Researcher: A site that mixes charged side chains, small hydrophobic patches and exposed backbone asks a binder to cover nonpolar surface while satisfying the polar groups it buries. Here it spans a helix, strands and loops of an HMA domain-containing protein from Brevundimonas.

The target sequence is: MISLNIPKIRCGGCVASVEKAVLSVDPAARITADVPARRVEVETTATAQSLSDALAAAGYPVQEN

The starting antibody Fv is: VH: QVQLVQSGAEVKKPGSSVKVSCKASGGSIISAAISWVRQAPGQGLEWMGWIVLIIDKTNYAQKFQGRVIITADESSNTAYMELNSLKSEDTAVYYCAKKDKLPLPSSGSRGFQYEVIWGQGTMVTVSS VL: DIVLTQTPLSLPVSLGDQASISCRSSQSLLESNGITYLHWYLQKPGQSPKLLIYKVSNRASGVPDRFSGSGSGTDFTLKISRVEAEDLGVYFCSQDTHKKPPTFGAGTKLELK

This is the structural model for those sequences.
């Protein structure tokens, strides 16, 4: 549903931190990371802004565009 | 594909406890809700609770609050459900279940977008 | 909690019949993301439940197109256009809205007359 560009996802280790940040906002979210594309796909009832805020606080700011 | 394999059937006495395991293969369980659902003989499905291990959060159905403990272990990729103070009406098949991940847009759809993975079930019989 | 009420509880059919099963929820299953979290399962004797229809009308992988789901808000229907022997069993609706605990309907037993 929501596609997020996250440039700081560099390897598999970063995925867990991103997943934790997203799930802290919506524990029922479904998440798939595409590390080569630096992108995360999220199905959630949370807003894109609330996800962006949580991800930035975790050190993984979302890039617009 | 993720598979969930549960521990074997158990026969228990009233007042005892049971702990059922649910081991995942083909994918990690830490970043998804693992649900426990039971079914008494000839009856419908009853959700008991879930755990999301990576955020250390559990949620229990009100009916089971105080009697059920759901845990998970990352290193063994296994979830557990413990039900205490067993009664004869707790005789049921106990299932674990997990939602599948979203497919990647760039990969195209390789199958079910919202598939739920179920364990094979664990029969727990409570009798004196 | 969200209550799901299925009707009928037992549905006797002949092979080749059309079958229709209703599920009504005590509150809307439409979430703020525009998704309605209503699903249908088939359970055969001795087996785990198997997903048939997700998010109202989407067939799960490998499910024949004789199965269809419809509805909105609180009122949902599963239809089987021509019942086959492998379709016999117990059908459950379920919901997993993000804000409330998941729940299931009581089930509808599809059985031969």
């Amino acid at each position: 549903m929501i596609s997020l560009n996250i440039p700081k996802i560099r390897c598999g280790g970063c995925v867990a931190s991103v997943e934790k940040a997203v799930l802290s906002v919506d524990p029922a979210a479904r998440i798939t990371a595409d590390v080569p594309a630096r992108r995360v796909e999220v199905e959630t009832t949370a807003t894109a802004q609330s996800l962006s805020d949580a991800l930035a606080a975790a050190g993984y700011p979302v890039q617009e565009n | 594909q993720v598979q969930l394999v549960q521990s074997g059937a158990e026969v228990k006495k009233p007042g005892s406890s049971v702990k059922v395991s649910c081991k995942a293969s083909g994918g990690s369980i830490i970043s998804a809700a693992i649900s426990w659902v039971r079914q008494a003989p000839g009856q419908g499905l009853e959700w008991m609770g879930w755990i999301v291990l990576i955020i250390d959060k559990t949620n229990y159905a009100q009916k089971f609050q105080g009697r059920v403990i759901i845990t998970a272990d990352e290193s063994s990729n296994t979830a557990y459900m413990e039900l205490n103070s067993l009664k004869s009406e707790d005789t049921a098949v106990y299932y674990c279940a997990k939602k599948d991940k979203l497919p990647l847009p760039s990969s195209g759809s390789r199958g079910f977008q919202y598939e739920v993975i179920w364990g094979q079930g664990t029969m727990v019989t409570v009798s004196s | 909690d969200i209550v799901l009420t299925q009707t009928p509880l037992s549905l006797p059919v002949s092979l080749g019949d059309q079958a229709s099963i209703s599920c009504r929820s005590s509150q809307s299953l439409l979430e703020s993301n525009g998704i309605t979290y209503l699903h249908w399962y088939l359970q055969k004797p001795g087996q785990s439940p198997k997903l048939l229809i997700y998010k109202v009308s989407n067939r799960a992988s490998g499910v024949p197109d004789r199965f269809s789901g419809s509805g909105s808000g609180t009122d949902f229907t599963l239809k089987i256009s021509r019942v086959e022997a492998e379709d016999l069993g117990v059908y459950f609706c379920s919901q997993d809205t993000h804000k409330k605990p998941p729940t299931f309907g009581a089930g509808t037993k599809l059985e031969l007359k």

Modeller: All structures and outcomes here are computed predictions, not measurements. Numbering is sequential along each chain, and residues without a heavy-chain or light-chain label belong to the target.

Researcher: Heavy-chain I54 rests against A16 and K20 on the helix, and light-chain E31 touches T45. Could heavy-chain I54L with light-chain E31Y boost affinity?

Modeller: No, predicted binding falls sharply. The leucine meets E19 and K20, the tyrosine still touches T45, and heavy-chain S31 loses its hydrogen bond to E19. Altered branching may disturb the fit against the helix, but either mutation could be responsible.

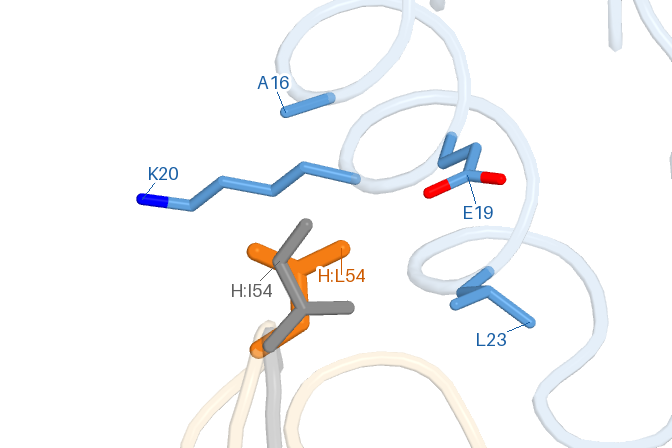
Heavy-chain I54L is shown near A16, E19, K20 and L23, with the old side chain gray, the new one orange and target residues blue. The close-ups each come from a single predicted structure, whose polar contacts are dashed; the description keeps to bonds found in a majority of the models.

Researcher: In CDR-H3, heavy-chain D100 hydrogen-bonds through its backbone to R30, and heavy-chain L104 touches T32 and D34. Does heavy-chain D100L/L104F make a weaker binder?

Modeller: Not weaker, just about equivalent in the prediction, so the starting design remains the incumbent. The backbone bond survives, and phenylalanine additionally reaches A33, R39 and E41. That broader coverage brings the pair no evident gain.

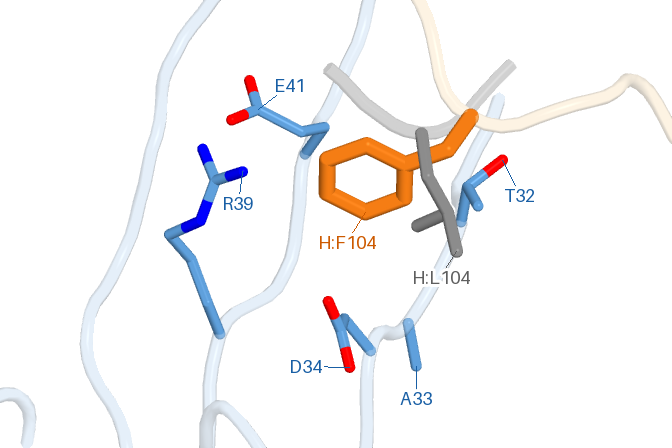
Heavy-chain L104F is shown with T32, A33, D34, R39 and E41.

Researcher: Is heavy-chain D100E, at that same backbone contact with R30, predicted to bind more strongly?

Modeller: No, it appears comparable and is not carried forward. The bond persists with aspartate, leucine or glutamate, suggesting that this position contributes mainly through its backbone.

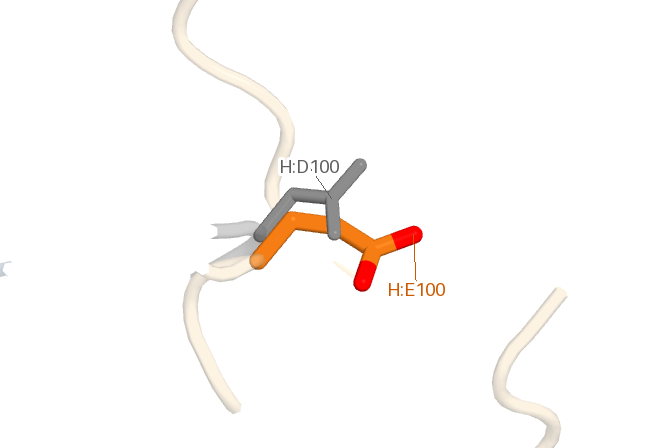
Heavy-chain D100E is shown with no target residue close enough to draw.

Researcher: Heavy-chain S31 in CDR-H1 hydrogen-bonds to E19, while heavy-chain I54 in CDR-H2 touches A16 and K20. Does heavy-chain S31Y/I54N help or hurt?

Modeller: It hurts predicted binding badly. Tyrosine lies against A16 and E19 without the hydrogen bond, and asparagine touches only K20. Losing both a polar partner and nonpolar cover for the helix is a plausible cause, though their shares cannot be separated.

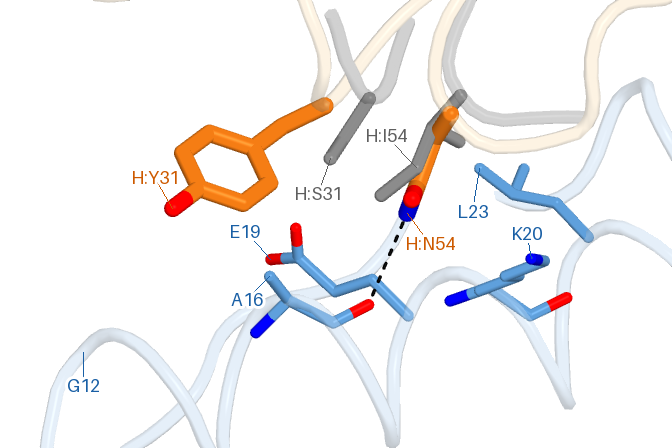
Heavy-chain S31Y/I54N is shown with G12, A16, E19, K20 and L23.

Researcher: Heavy-chain S31H changes only that serine bonded to E19. Would you keep it or drop it?

Modeller: Keep it; predicted binding improves, making it the incumbent. Histidine preserves the bond, heavy-chain I54 now reaches E19, and heavy-chain K101 gains contact with L23 and a bond to the P27 backbone. Heavy-chain L102 gives up some strand contacts. A larger side chain that still bonds to E19 may help the neighboring loops settle against the helix.

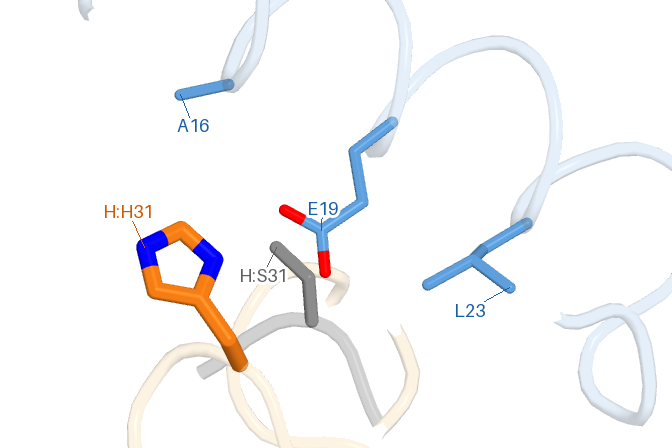
Heavy-chain S31H is shown with A16, E19 and L23.

Researcher: Heavy-chain P103 in CDR-H3 leans on R30. Should heavy-chain P103G be considered a downgrade from the incumbent?

Modeller: No, a predicted upgrade, and it is carried forward. Glycine forms backbone-to-backbone hydrogen bonds with I31 and A33, and heavy-chain L104 gains contact with A33. Proline lacks an amide hydrogen and restricts the chain, so glycine probably supplies both the donor and the freedom to pair with the target's strand.

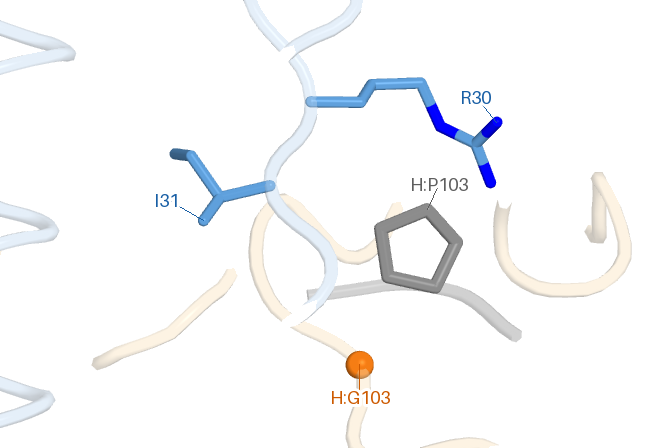
Heavy-chain P103G is shown with R30 and I31.

Researcher: Heavy-chain F112 lies against R30 and T32. Could heavy-chain F112R boost affinity?

Modeller: No, predicted binding stays about level, and the incumbent stands. Arginine finds no stable target contact, while heavy-chain K101 gains bonds to the A28 and A29 backbone. Those may offset the loss of the ring's contacts.

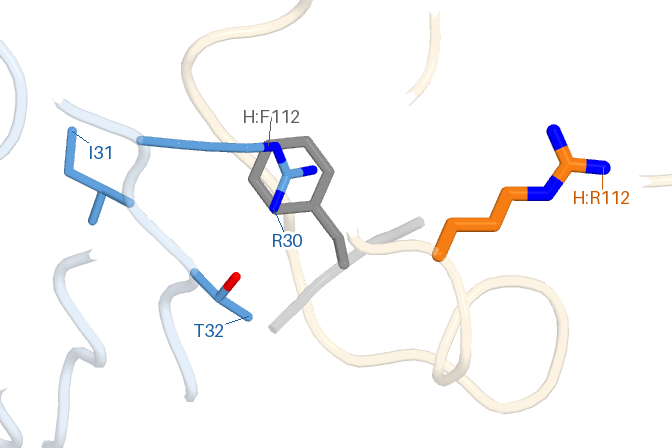
Heavy-chain F112R is shown with R30, I31 and T32.

Researcher: Heavy-chain K101 touches L23 and bonds to the backbone at P27 and I31, while heavy-chain G111 only grazes T32. Does heavy-chain K101N/G111S make a weaker binder?

Modeller: Not weaker; it is predicted to be stronger, in fact, and becomes the incumbent. Asparagine keeps the L23 and I31 contacts and bonds to the backbone of A29 instead of P27. Serine still only grazes T32. Nearby, heavy-chain G108 and heavy-chain F112 gain bonds from their backbones to D34 and R30 respectively, and heavy-chain R110 meets E41. CDR-H3 seems to seat better overall, but neither mutation can take the credit alone.

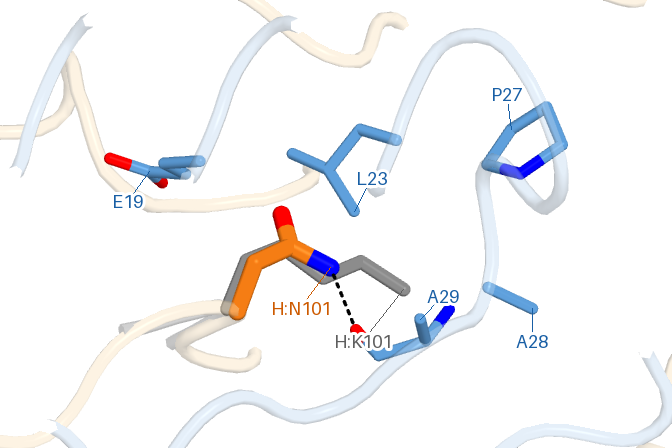
Heavy-chain K101N is shown with E19, L23, P27, A28 and A29.

Researcher: Heavy-chain S109 brushes T32, and heavy-chain F112 now covers R30, I31 and T32 besides bonding to R30. Is heavy-chain S109R/F112S predicted to bind more strongly?

Modeller: No, this candidate appears to bind more weakly. Arginine reaches E41, but serine hardly contacts the target, just skimming E43, and heavy-chain G103 loses its bond to A33. Looser strand pairing may be the cost. Losing the ring is not a sufficient explanation, since arginine is tolerated there in the earlier background.

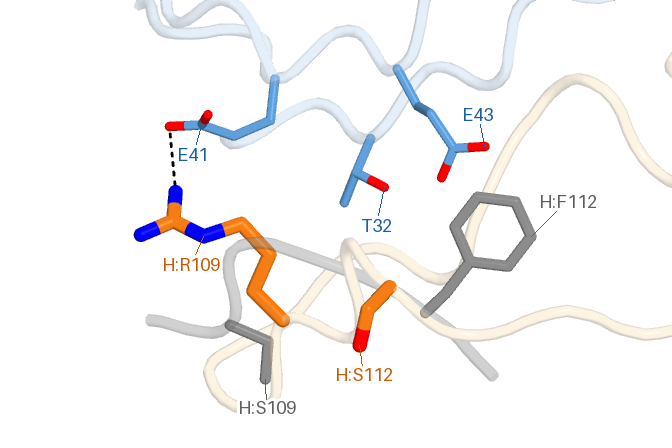
Heavy-chain S109R/F112S is shown with T32, E41 and E43, with the old binder laid onto the new pose.

Researcher: Light-chain K55 in CDR-L2 forms a salt bridge with E43 and sits near the like charge of R30. Does light-chain K55R help or hurt?

Modeller: Neither, by the prediction, so lysine stays. Arginine keeps both the salt bridge and the proximity to R30, probably leaving the balance of attraction and repulsion much the same.

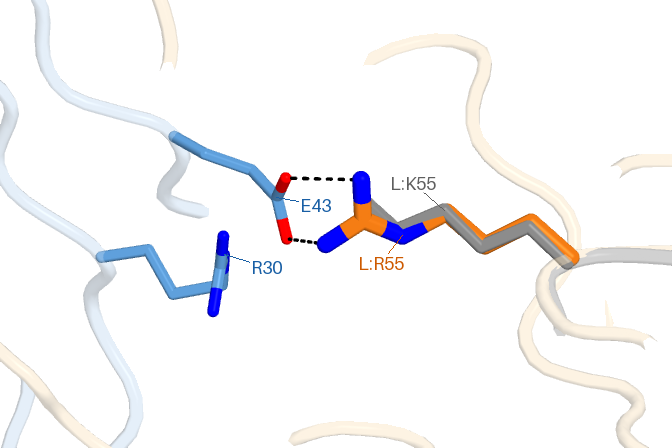
Light-chain K55R is shown with R30 and E43.

Researcher: Heavy-chain H31 bonds to E19, and heavy-chain I55 nestles against K20 and L23. Would you keep or drop heavy-chain H31F/I55R?

Modeller: Drop it; predicted binding suffers greatly. The complex cannot be modelled reliably, so there are no contacts to explain the loss. On chemical grounds, phenylalanine cannot supply the hydrogen bond to E19, and arginine would bring positive charge near K20. Either might contribute.

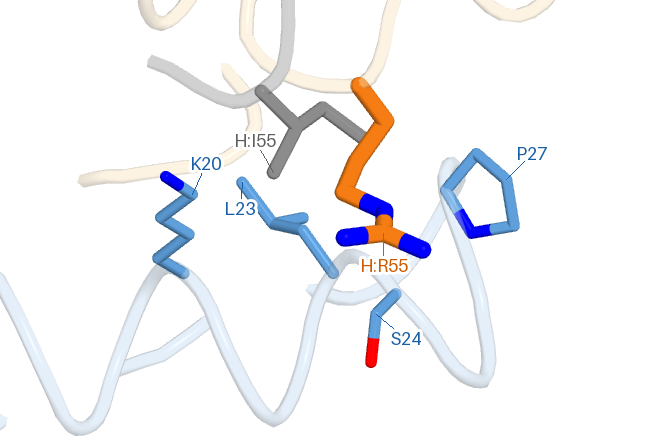
Heavy-chain I55R is shown with K20, L23, S24 and P27.

Researcher: Heavy-chain I54 touches A16, E19 and K20, beside heavy-chain I55 on K20 and L23. Is heavy-chain I54R/I55F a downgrade?

Modeller: Yes, a large predicted downgrade. Again the placement is too uncertain to read contacts from. A long cation and a bulky ring may fit poorly where the isoleucines meet the helix, but that is conjecture.

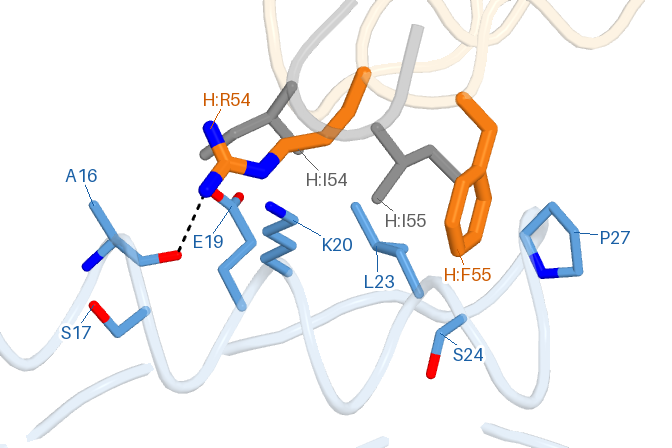
Heavy-chain I54R/I55F is shown with residues including A16, E19, K20 and L23.

Researcher: Heavy-chain H31S returns the histidine bonded to E19 to the original serine. Could that boost affinity in the present background?

Modeller: No, it is expected to reduce binding sharply. Serine still bonds to E19, but heavy-chain I54 loses E19, heavy-chain N101 loses L23, and heavy-chain W50 loses A28, despite new contacts elsewhere. The hydrogen bond alone therefore seems insufficient, and histidine's shape probably helps position the surrounding loops.

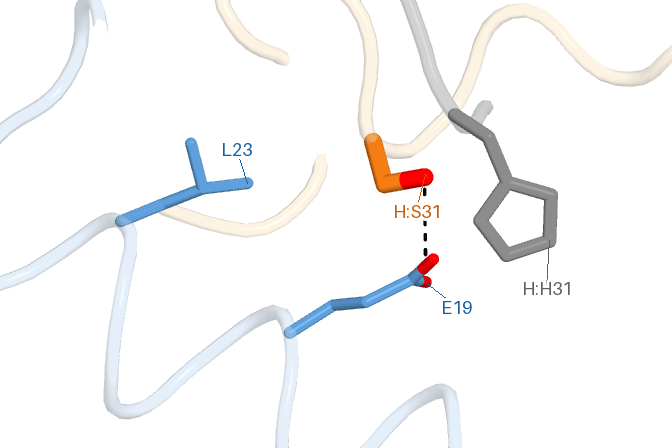
Heavy-chain H31S is shown with E19 and L23.

Researcher: Light-chain N33 in CDR-L1 touches T44 and hydrogen-bonds to its backbone. Is light-chain N33L predicted to bind more strongly?

Modeller: No, it appears to bind far more weakly. Leucine touches E43, T44 and T45, but its side chain cannot form that bond. The bonds from heavy-chain N101 to A29 and heavy-chain G108 to D34 also disappear. The asparagine may be a polar anchor that helps orient the whole Fv.

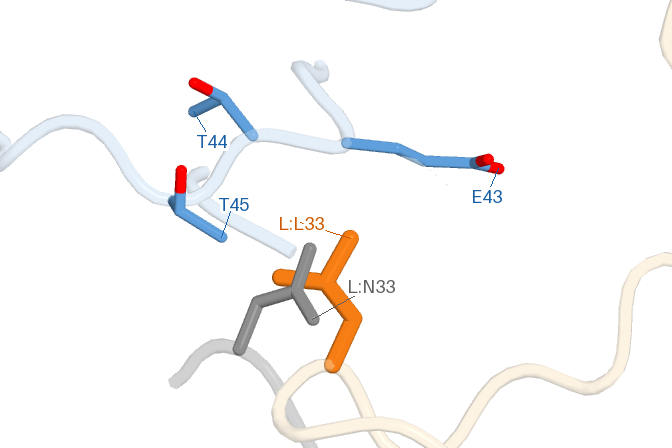
Light-chain N33L is shown with E43, T44 and T45.

Researcher: Heavy-chain L104 rests on A33. Does heavy-chain L104I help or hurt?

Modeller: Neither; computed binding is similar, and leucine stays. Isoleucine only skims T32 and A33, and heavy-chain G108 loses its bond to D34, suggesting that neither close contact here nor that bond is essential.

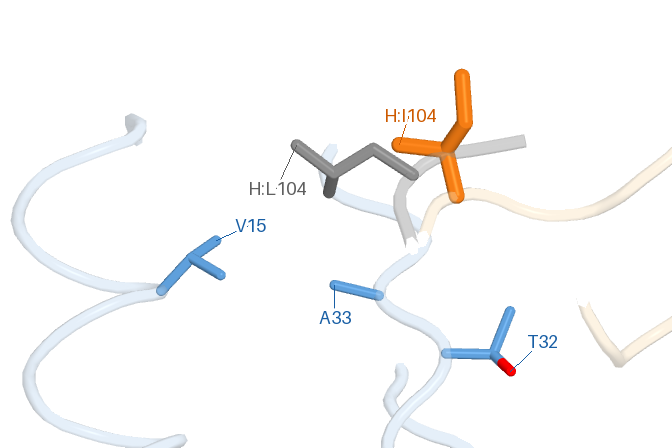
Heavy-chain L104I is shown with V15, T32 and A33.

Researcher: Which design comes out best overall?

Modeller: The one carrying heavy-chain S31H/K101N/P103G/G111S, with the light chain unchanged. Its predicted binding is far better than the starting design's, and its interface is modelled with confidence.

Its sequence is: VH: QVQLVQSGAEVKKPGSSVKVSCKASGGSIIHAAISWVRQAPGQGLEWMGWIVLIIDKTNYAQKFQGRVIITADESSNTAYMELNSLKSEDTAVYYCAKKDNLGLPSSGSRSFQYEVIWGQGTMVTVSS VL: DIVLTQTPLSLPVSLGDQASISCRSSQSLLESNGITYLHWYLQKPGQSPKLLIYKVSNRASGVPDRFSGSGSGTDFTLKISRVEAEDLGVYFCSQDTHKKPPTFGAGTKLELK

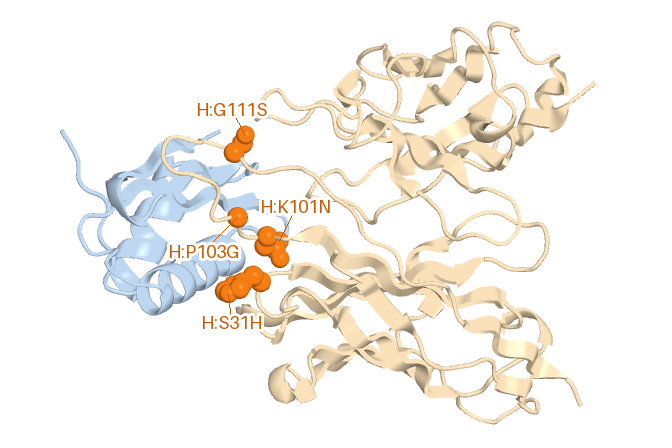
The whole final complex is shown with the target pale blue, the binder pale orange and side chains that differ from the start as orange spheres.

Researcher: What does this target want from a binder?

Modeller: At the helix, the predictions favor heavy-chain H31, a ring that can hydrogen-bond to E19, alongside the branched hydrophobes heavy-chain I54 and I55 over A16, K20 and L23. The case for those isoleucines rests only on paired mutations.

Along the strand, they favor a CDR-H3 backbone free to pair with I31 and A33, with glycine at heavy-chain 103, and heavy-chain N101 together with heavy-chain S111. Heavy-chain positions 100 and 104 tolerate the substitutions tried. Around E43 and T44, the favored design keeps a positive side chain at light-chain 55 and a hydrogen-bonding amide at light-chain 33.

The predictions argue against proline at heavy-chain 103, serine at heavy-chain 31, combined charge and bulk at heavy-chain 54 and 55, and trading the bond to the T44 backbone for broader hydrophobic contact.